The target is a bacterial transcription activator effector binding domain-containing protein from Serratia.

Target sequence: MDYQQVRKAAFTVTGIRKVTPDGGVLWDIIKSDGSKARLEALSGKVCDIGLCFGFDAAVGNDYLAGVEGVSLEGFTCYAYPATTFLLFDVKGKISDGVLSKAWESVKKKGLPTGHTPSALPTLERYRVWSETADQCHVEIMIPLA

Starting minibinder sequence: MTPEEALEMIIIAFVARVREIVRDFLRSGGDSESFRELLRDLRGAYSRFLRRLRRFYERVFNN

In silico complex, binder last:
Amino acid sequence: MDYQQVRKAAFTVTGIRKVTPDGGVLWDIIKSDGSKARLEALSGKVCDIGLCFGFDAAVGNDYLAGVEGVSLEGFTCYAYPATTFLLFDVKGKISDGVLSKAWESVKKKGLPTGHTPSALPTLERYRVWSETADQCHVEIMIPLA
Amino acid sequence: MTPEEALEMIIIAFVARVREIVRDFLRSGGDSESFRELLRDLRGAYSRFLRRLRRFYERVFNN
Repeated sequence: MDYQQVRKAAFTVTGIRKVTPDGGVLWDIIKSDGSKARLEALSGKVCDIGLCFGFDAAVGNDYLAGVEGVSLEGFTCYAYPATTFLLFDVKGKISDGVLSKAWESVKKKGLPTGHTPSALPTLERYRVWSETADQCHVEIMIPLA
Repeated sequence: MTPEEALEMIIIAFVARVREIVRDFLRSGGDSESFRELLRDLRGAYSRFLRRLRRFYERVFNN
């Protein structure tokens, strides 16, 4: 799986944080209850960032679905420090499960030699997610120590 | 989270997605292209729901 190394300055993600069976469950919930639309309206940005703080089969996925930007009252805010990431571009058909297959590959193979993951949350940025077109482009960003 | 809470969230997410798909169809004015998109999207929502149920079963009952 192709990757690149990217340095990002410190930034903030603001949204809804909840333990769910998977991040997609949280996205479905916040689309339905109006939280995603409200985040977009208040921020003026597309709400397309997911942070995974930890996954455990017994506990679930501690996930924040949100928008990159300033803190907004009533939402959870996470201050992400300046960090170097390995960025994996995931593109393809949603129906082929390309995102879950990419994560399985990363979990089984680990990071490329010479890179050590940080304890910071991993990041998903949904550049394209079209169920109608059955197409996605998701950036998986894994923070390095 | 408990198995009951996990299953409840999976169900809530499915219902939420179905409602969104139907709402989008009604807002489109309901032409035949929009109806075909509705059916495609519902099929996708159901497939995702079944996949989540399978993972839930494997997590809770198979280990």

All structures and outcomes here are computed rather than measured, with each effect judged by comparing predicted interfaces.

## Mutant 1: R55T and R59F

Making R55T and R59F in the binder's second helix leaves predicted affinity about the same. R55 only grazes target S100, and threonine finds no lasting partner. Phenylalanine at 59 keeps the arginine's contact with target A57 and extends it to A58, while binder R48 loses its salt bridge to target D28. These changes may offset one another. The starting design remains the template, the best design so far and the basis of the next mutant.

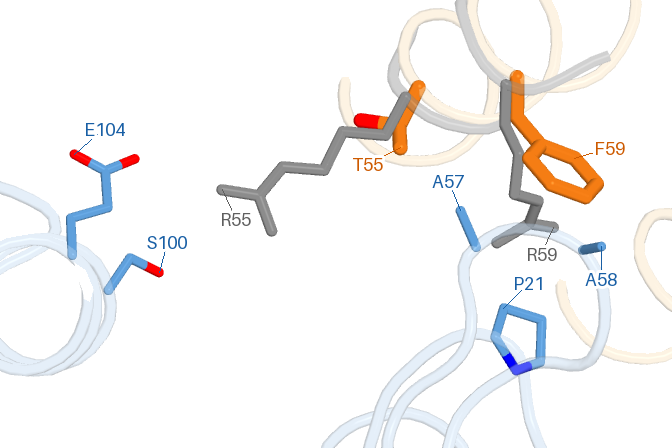
R55T and R59F near target P21, A57, A58 and S100, with old side chains in gray, new ones in orange and target residues in blue. Each close-up shows one of several predicted models, with close polar atoms joined by dashes; a bond that most other predictions lack is treated as absent in the text.

## Mutant 2: A13M and R19Y

Together, A13M and R19Y in the binder's first helix are predicted to diminish binding. A13 rests against target V25 and D28, whereas R19 has no stable contact. The mutant cannot be placed reliably on the target, so its contacts are unknown. Methionine may crowd a space that suits alanine, but the two mutations cannot be separated here. Neither is kept.

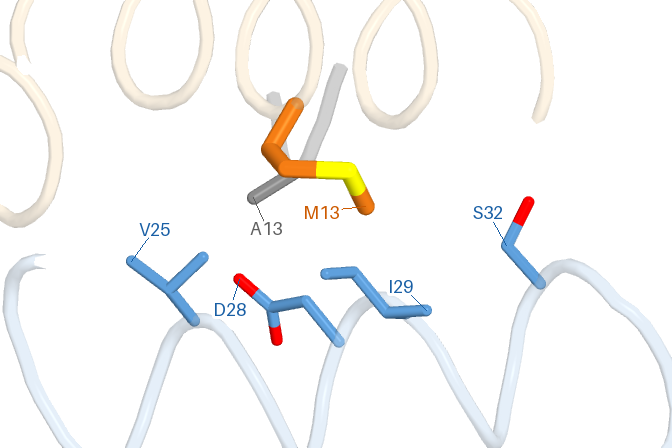
A13M with target V25, D28, I29 and S32.

## Mutant 3: R52H

With R52H in the second helix, predicted affinity is lower. The arginine forms salt bridges with target D22 and D28, hydrogen-bonds to the backbone of G24 and leans on V25. Histidine is shorter and mostly uncharged, so it plausibly gives up these interactions without replacing them, although the modelled complex is too uncertain to show this. The template is unchanged.

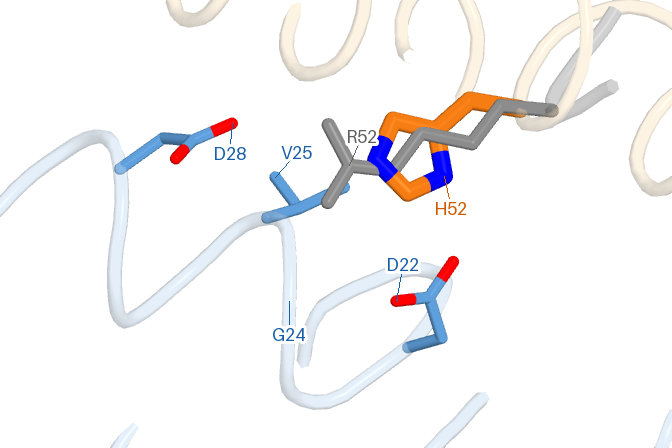
R52H beside target D22, G24, V25 and D28.

## Mutant 4: M1W

The predicted effect of M1W, in the binder's N-terminal loop, is negative. Methionine lies along target V19, T20 and P21, and with tryptophan no dependable binding arrangement emerges. A flexible side chain may follow this surface better than a broad, rigid ring system. M1 stays.

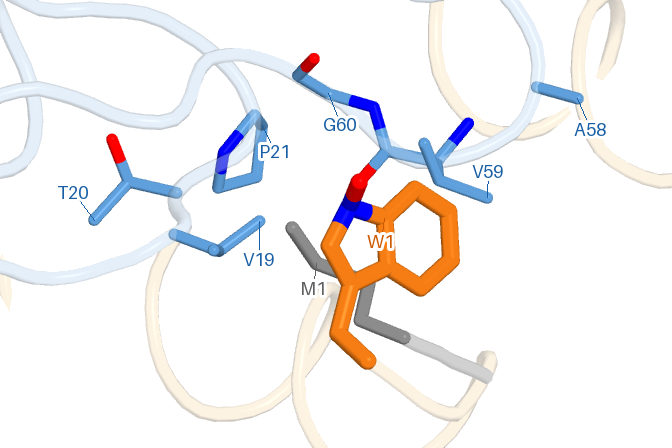
M1W near target V19, T20, P21 and V59.

## Mutant 5: R52Y

R52Y is predicted to boost binding. Tyrosine gives up the salt bridges to target D22 and D28, but retains the hydrogen bond to the G24 backbone and lies against D22, G24 and V25. In the first helix, binder A6, M9 and A13 gain contacts with target P21, V25 and I29, respectively. Meanwhile, A13 leaves target D28, and binder R17 loses its salt bridge to target E131.

Position 52 evidently does not need a charge. Tyrosine may offer a combination of reach, packing surface and hydrogen bonding that histidine lacks. This mutant becomes the template.

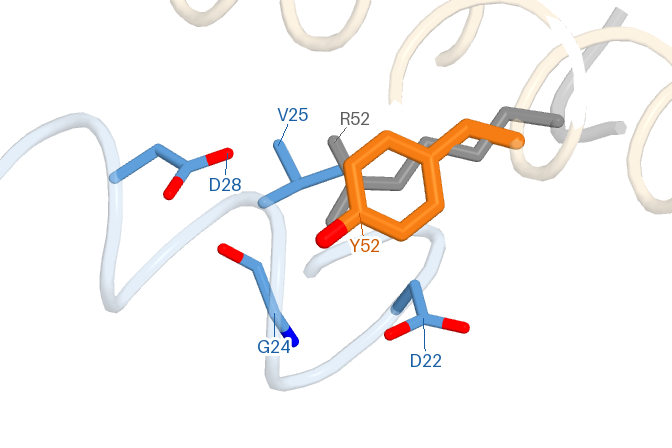
R52Y with target D22, G24, V25 and D28.

## Mutant 6: M1R and A16I

Combining M1R with A16I lowers predicted affinity. In the template, M1 touches target V19, T20, P21 and V59 and makes a backbone hydrogen bond to D56, while binder A16 just brushes target S32. The mutant's placement is uncertain. A charge on that largely nonpolar patch could be costly, though A16I may also contribute. Both mutations are dropped.

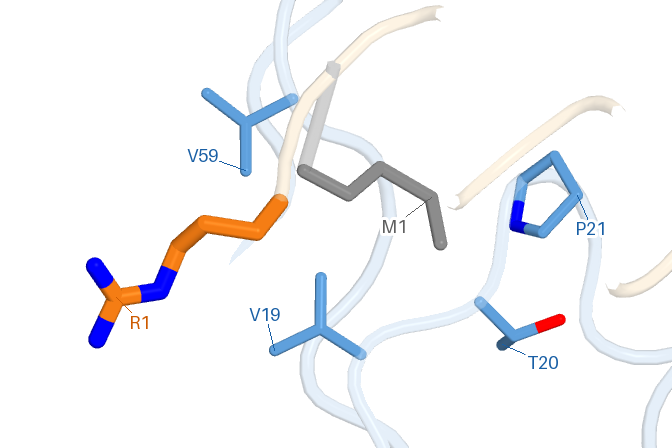
M1R beside target V19, T20, P21 and V59.

## Mutant 7: L38M

The predicted effect of L38M in the second helix is neutral. Neither leucine nor methionine makes sustained contact with the target, so there is little reason to expect this conservative exchange to alter the interface. The template keeps L38.

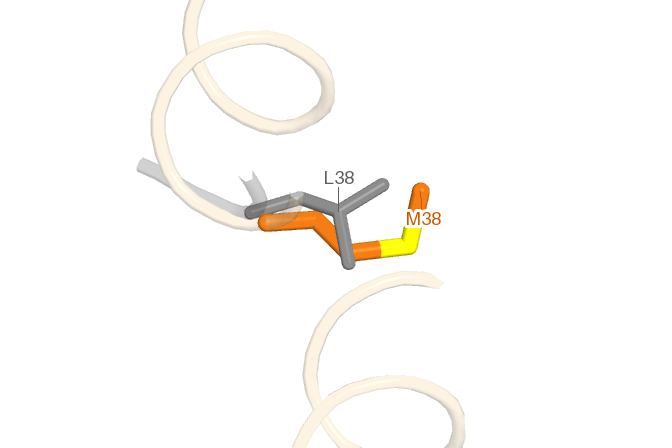
L38M, with no target residue close enough to be drawn.

## Mutant 8: R48Y and Y52N

The pair R48Y and Y52N is predicted to diminish binding. Position 48 trades salt bridges with target D28 and E131 for contact with G24 and hydrogen bonds to D22 and the V25 backbone. Asparagine at 52 only skims target D22 and V25, losing the tyrosine's packing and hydrogen bond. The first-helix contacts gained with R52Y also disappear, although binder R17 again pairs with target E131. The new interactions apparently fail to cover the losses, and the template stands.

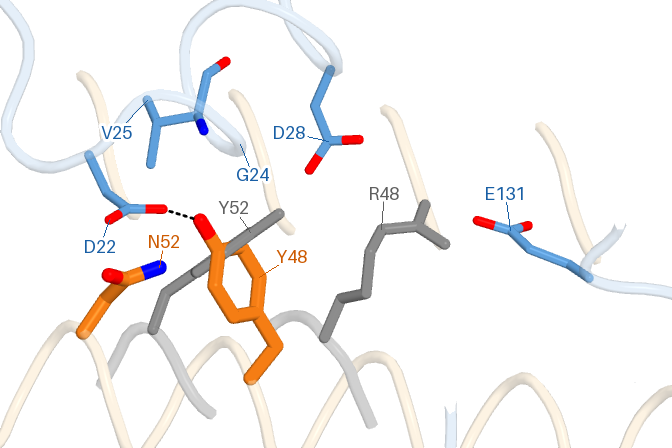
R48Y and Y52N among target D22, G24, V25, D28 and E131.

## Mutant 9: A6I and R48N

With A6I and R48N, predicted affinity is much lower. In the template, A6 sits against target P21 and R48 bridges target D28 and E131, but the mutant yields no trustworthy complex for comparison. Neutral asparagine cannot form those salt bridges, and isoleucine may be too bulky beside the proline. Either mutation could be responsible, and neither is carried forward.

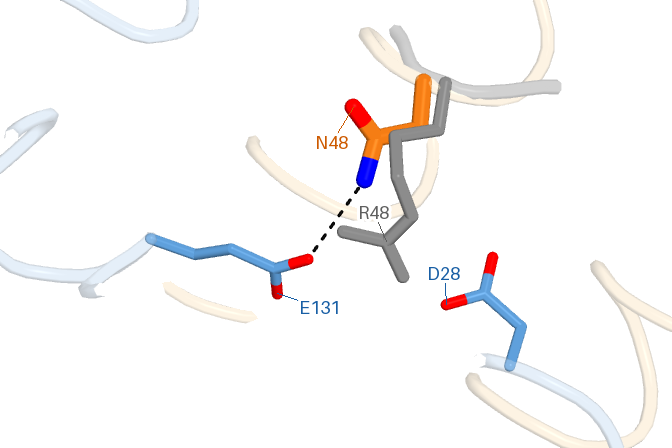
R48N with target D28 and E131.

## Mutant 10: V15I and D41L

V15I and D41L together have a positive predicted effect. Position 15 has no regular target contact before or after. At 41, an aspartate that hardly reaches target T132 becomes a leucine resting on E131. Binder R17 regains its salt bridge to target E131, and binder R40 hydrogen-bonds to the target backbone at E131 and T132. Removing a negative charge near a glutamate is a plausible benefit, but V15I could also help from within the binder. Both enter the template.

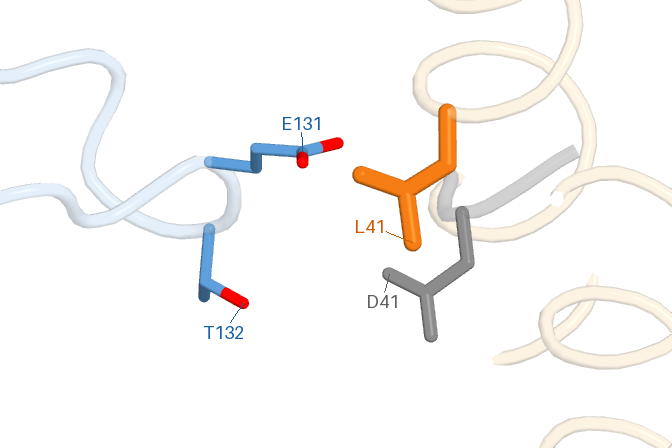
D41L next to target E131 and T132.

## Mutant 11: R17K and L41I

Introducing R17K and L41I makes little difference to predicted affinity. Lysine preserves the salt bridge to target E131 and adds contact with D28, but comes near the like charge of target K31. Isoleucine touches E131 as leucine does. Elsewhere, target T132 gains contact with binder E37 and loses it with R40, and binder R48 loses its bridge to target D28. These exchanges seem to balance, and the template is retained.

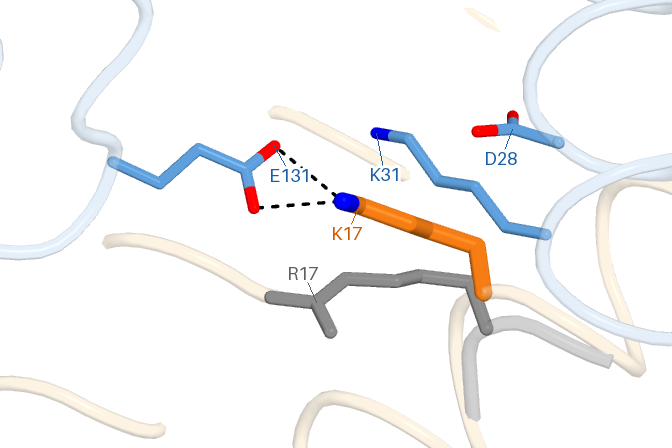
R17K near target D28, K31 and E131.

## Mutant 12: R17T and E58D

For R17T combined with E58D, predicted affinity is higher. Threonine gives up the arginine's salt bridge to target E131 and makes only glancing contact with D28 and S32. Position 58 has no persistent target partner with either side chain. The contacts do not explain the gain, but they suggest that this salt bridge is dispensable. The template takes both mutations.

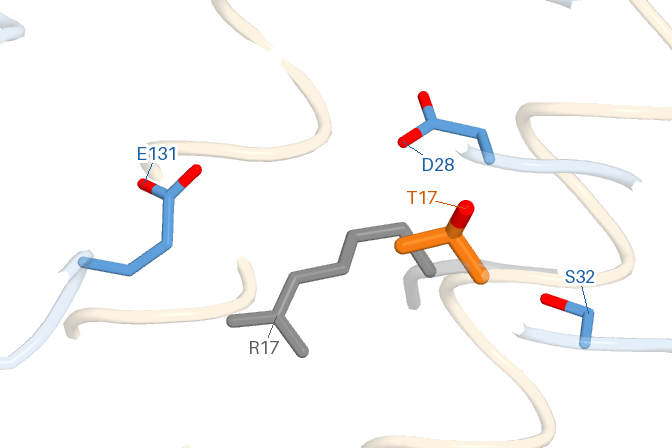
R17T with target D28, S32 and E131.

## Mutant 13: A13K

A13K is predicted to diminish binding sharply. The alanine's methyl group nestles against target V25 and I29, and the lysine mutant has no well-defined placement. A long, charged side chain probably fits poorly against these hydrophobic residues, even with the acidic target D28 nearby. A13 is retained.

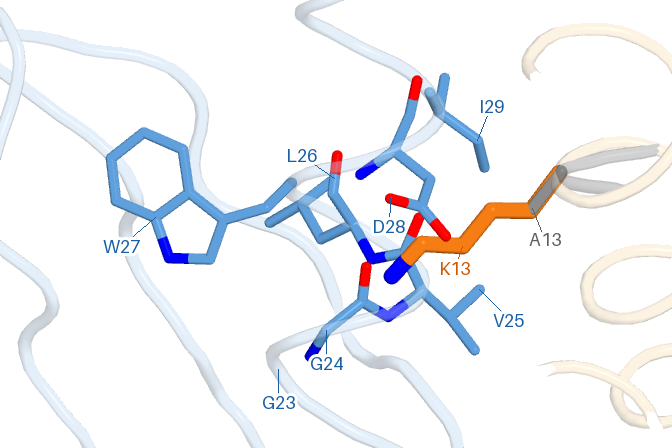
A13K laid onto the template's pose, with target residues including V25, D28 and I29.

## Mutant 14: E37Y and R59I

The predicted effect of E37Y with R59I is negative. Tyrosine still touches target T132 but lacks the glutamate's hydrogen bond to it. Isoleucine contacts target A57 in place of the arginine's hydrogen bond to the P21 backbone. Binder Y52 gains hydrogen bonds to target D28 and the G24 backbone, yet binder M9 and A13 lose touch with target V25 and I29, respectively. Both the polar and the packing losses may matter, and the pair is set aside.

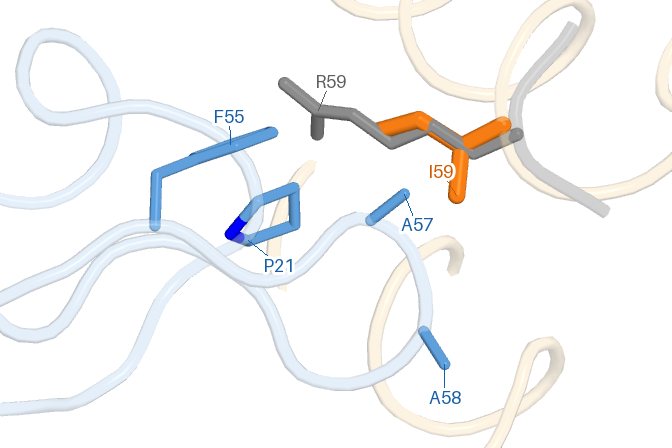
R59I near target P21, F55, A57 and A58.

## Mutant 15: A6M and R40H

When A6M accompanies R40H, predicted affinity is far lower. Locally, little is lost: methionine keeps contact with target P21 and adds A58, while histidine preserves the arginine's hydrogen bond to the target E131 backbone and its contact with T132. However, binder M9 and A13 again separate from target V25 and I29. A larger residue at 6 may prop the first helix away, which would also fit the A6I mutant, but neither case isolates that position. The template does not change.

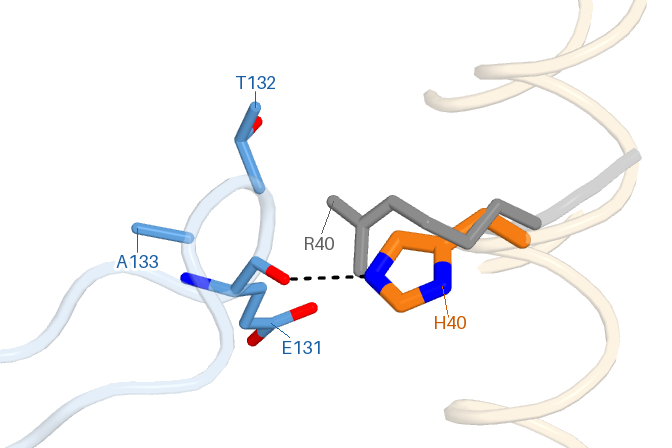
R40H beside target E131, T132 and A133.

## Mutant 16: E20N

E20N in the first helix is predicted to boost binding. Glutamate only brushes target K31 and S32, whereas asparagine settles against S32 and hydrogen-bonds to its backbone. Binder M9 also gains contact with target I29. Unlike a carboxylate, an amide can donate hydrogen bonds as well as accept them, which may suit this stretch of backbone. N20 joins the template.

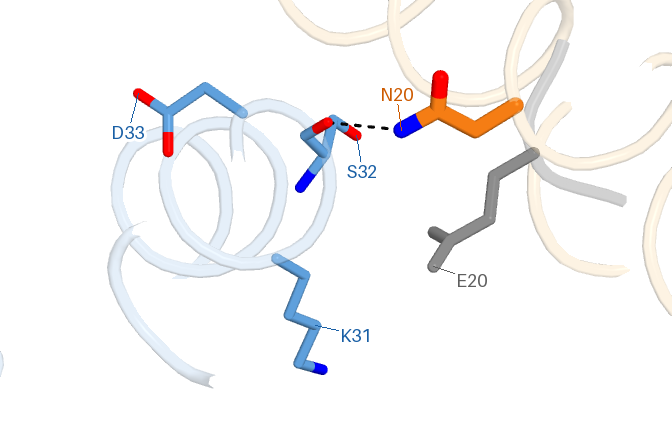
E20N with target K31, S32 and D33.

## Mutant 17: A13L

A13L has a strongly negative predicted effect. Alanine touches target I29 in the current template, and leucine reaches V25 and D28 as well. Binder N20 gains a hydrogen bond to target S32 and Y52 a contact with target D28, but binder M1 and R40 lose contact with target V19 and T132, respectively.

More contacts at one position need not mean a better overall fit. Since leucine is hydrophobic, size is the likeliest problem it shares with methionine and lysine here. The template keeps alanine.

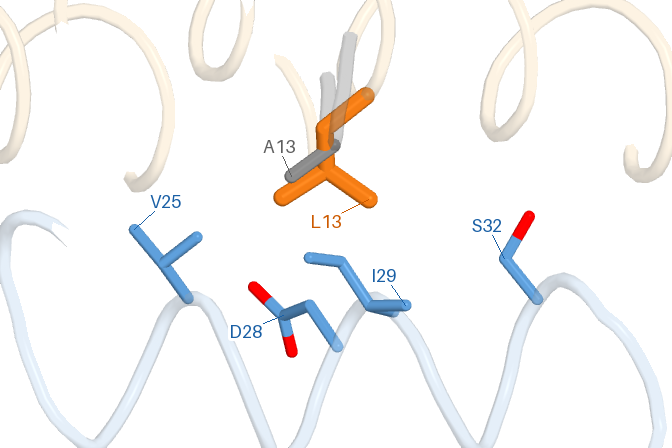
A13L among target V25, D28, I29 and S32.

## Mutant 18: R40I

With R40I in the second helix, predicted affinity is higher. Arginine lies against target T132, while isoleucine makes only faint contact with E131 and T132. Its binder neighbour L41, however, gains packing against both. The benefit may therefore be indirect, with the shorter side chain letting the leucine settle onto this target loop. The mutation is kept.

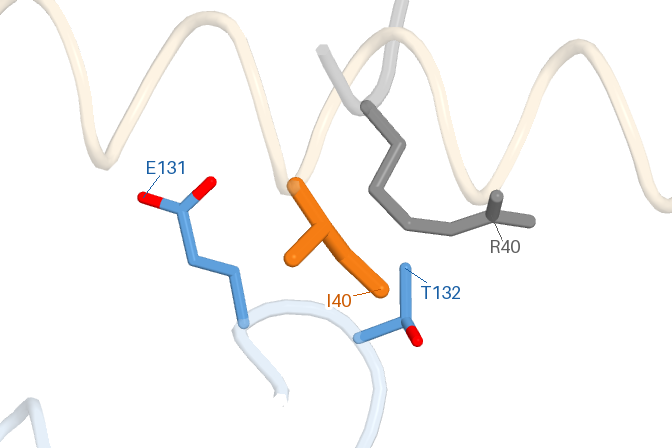
R40I next to target E131 and T132.

## The final design

Mutant 18 is the best design overall, with predicted affinity far higher than at the start. It carries V15I, R17T, E20N, R40I, D41L, R52Y and E58D.

Final sequence: MTPEEALEMIIIAFIATVRNIVRDFLRSGGDSESFRELLILLRGAYSRFLRYLRRFYDRVFNN

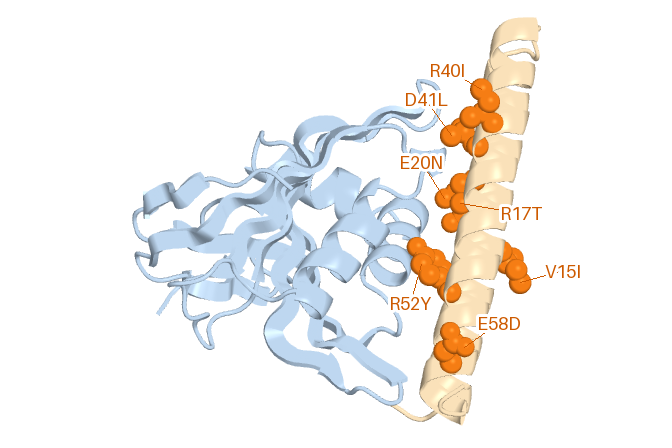
The whole final complex, with the target in pale blue, the binder in pale orange and side chains that differ from the start as orange spheres.

## What this target wants from a binder

The predictions favor a close-fitting nonpolar face, made of binder M1, A6, M9, I10 and A13, against target K18 to P21, V25, I29 and V59. Position 13 should stay small, as probably should position 6, and flexible methionine is preferred at 1. Asparagine is favored over glutamate at 20, although its contact with target S32 is not a steady feature of the final model.

On the second helix, the predictions favor tyrosine at 52, against target D22, G24 and V25, and arginine at 48, between target D28 and E131, though R48 is only replaced in double mutants. Beside target E131 and T132, the preferred design has hydrophobic I40 and L41, with binder E37 also touching T132. Binder R55 and R59 complete the interface, the former pairing with target D22 and the latter meeting target F55 and the P21 backbone, although replacing both in the starting design has little predicted effect.

The changes to avoid are bulk at binder position 13, tryptophan at 1 and histidine at 52. Double mutants also caution against enlarging A6, placing a charge at 1, shortening Y52 or removing the charge at 48. Other salt bridges are negotiable, since predicted affinity rises in mutants that give them up at 17 and 52.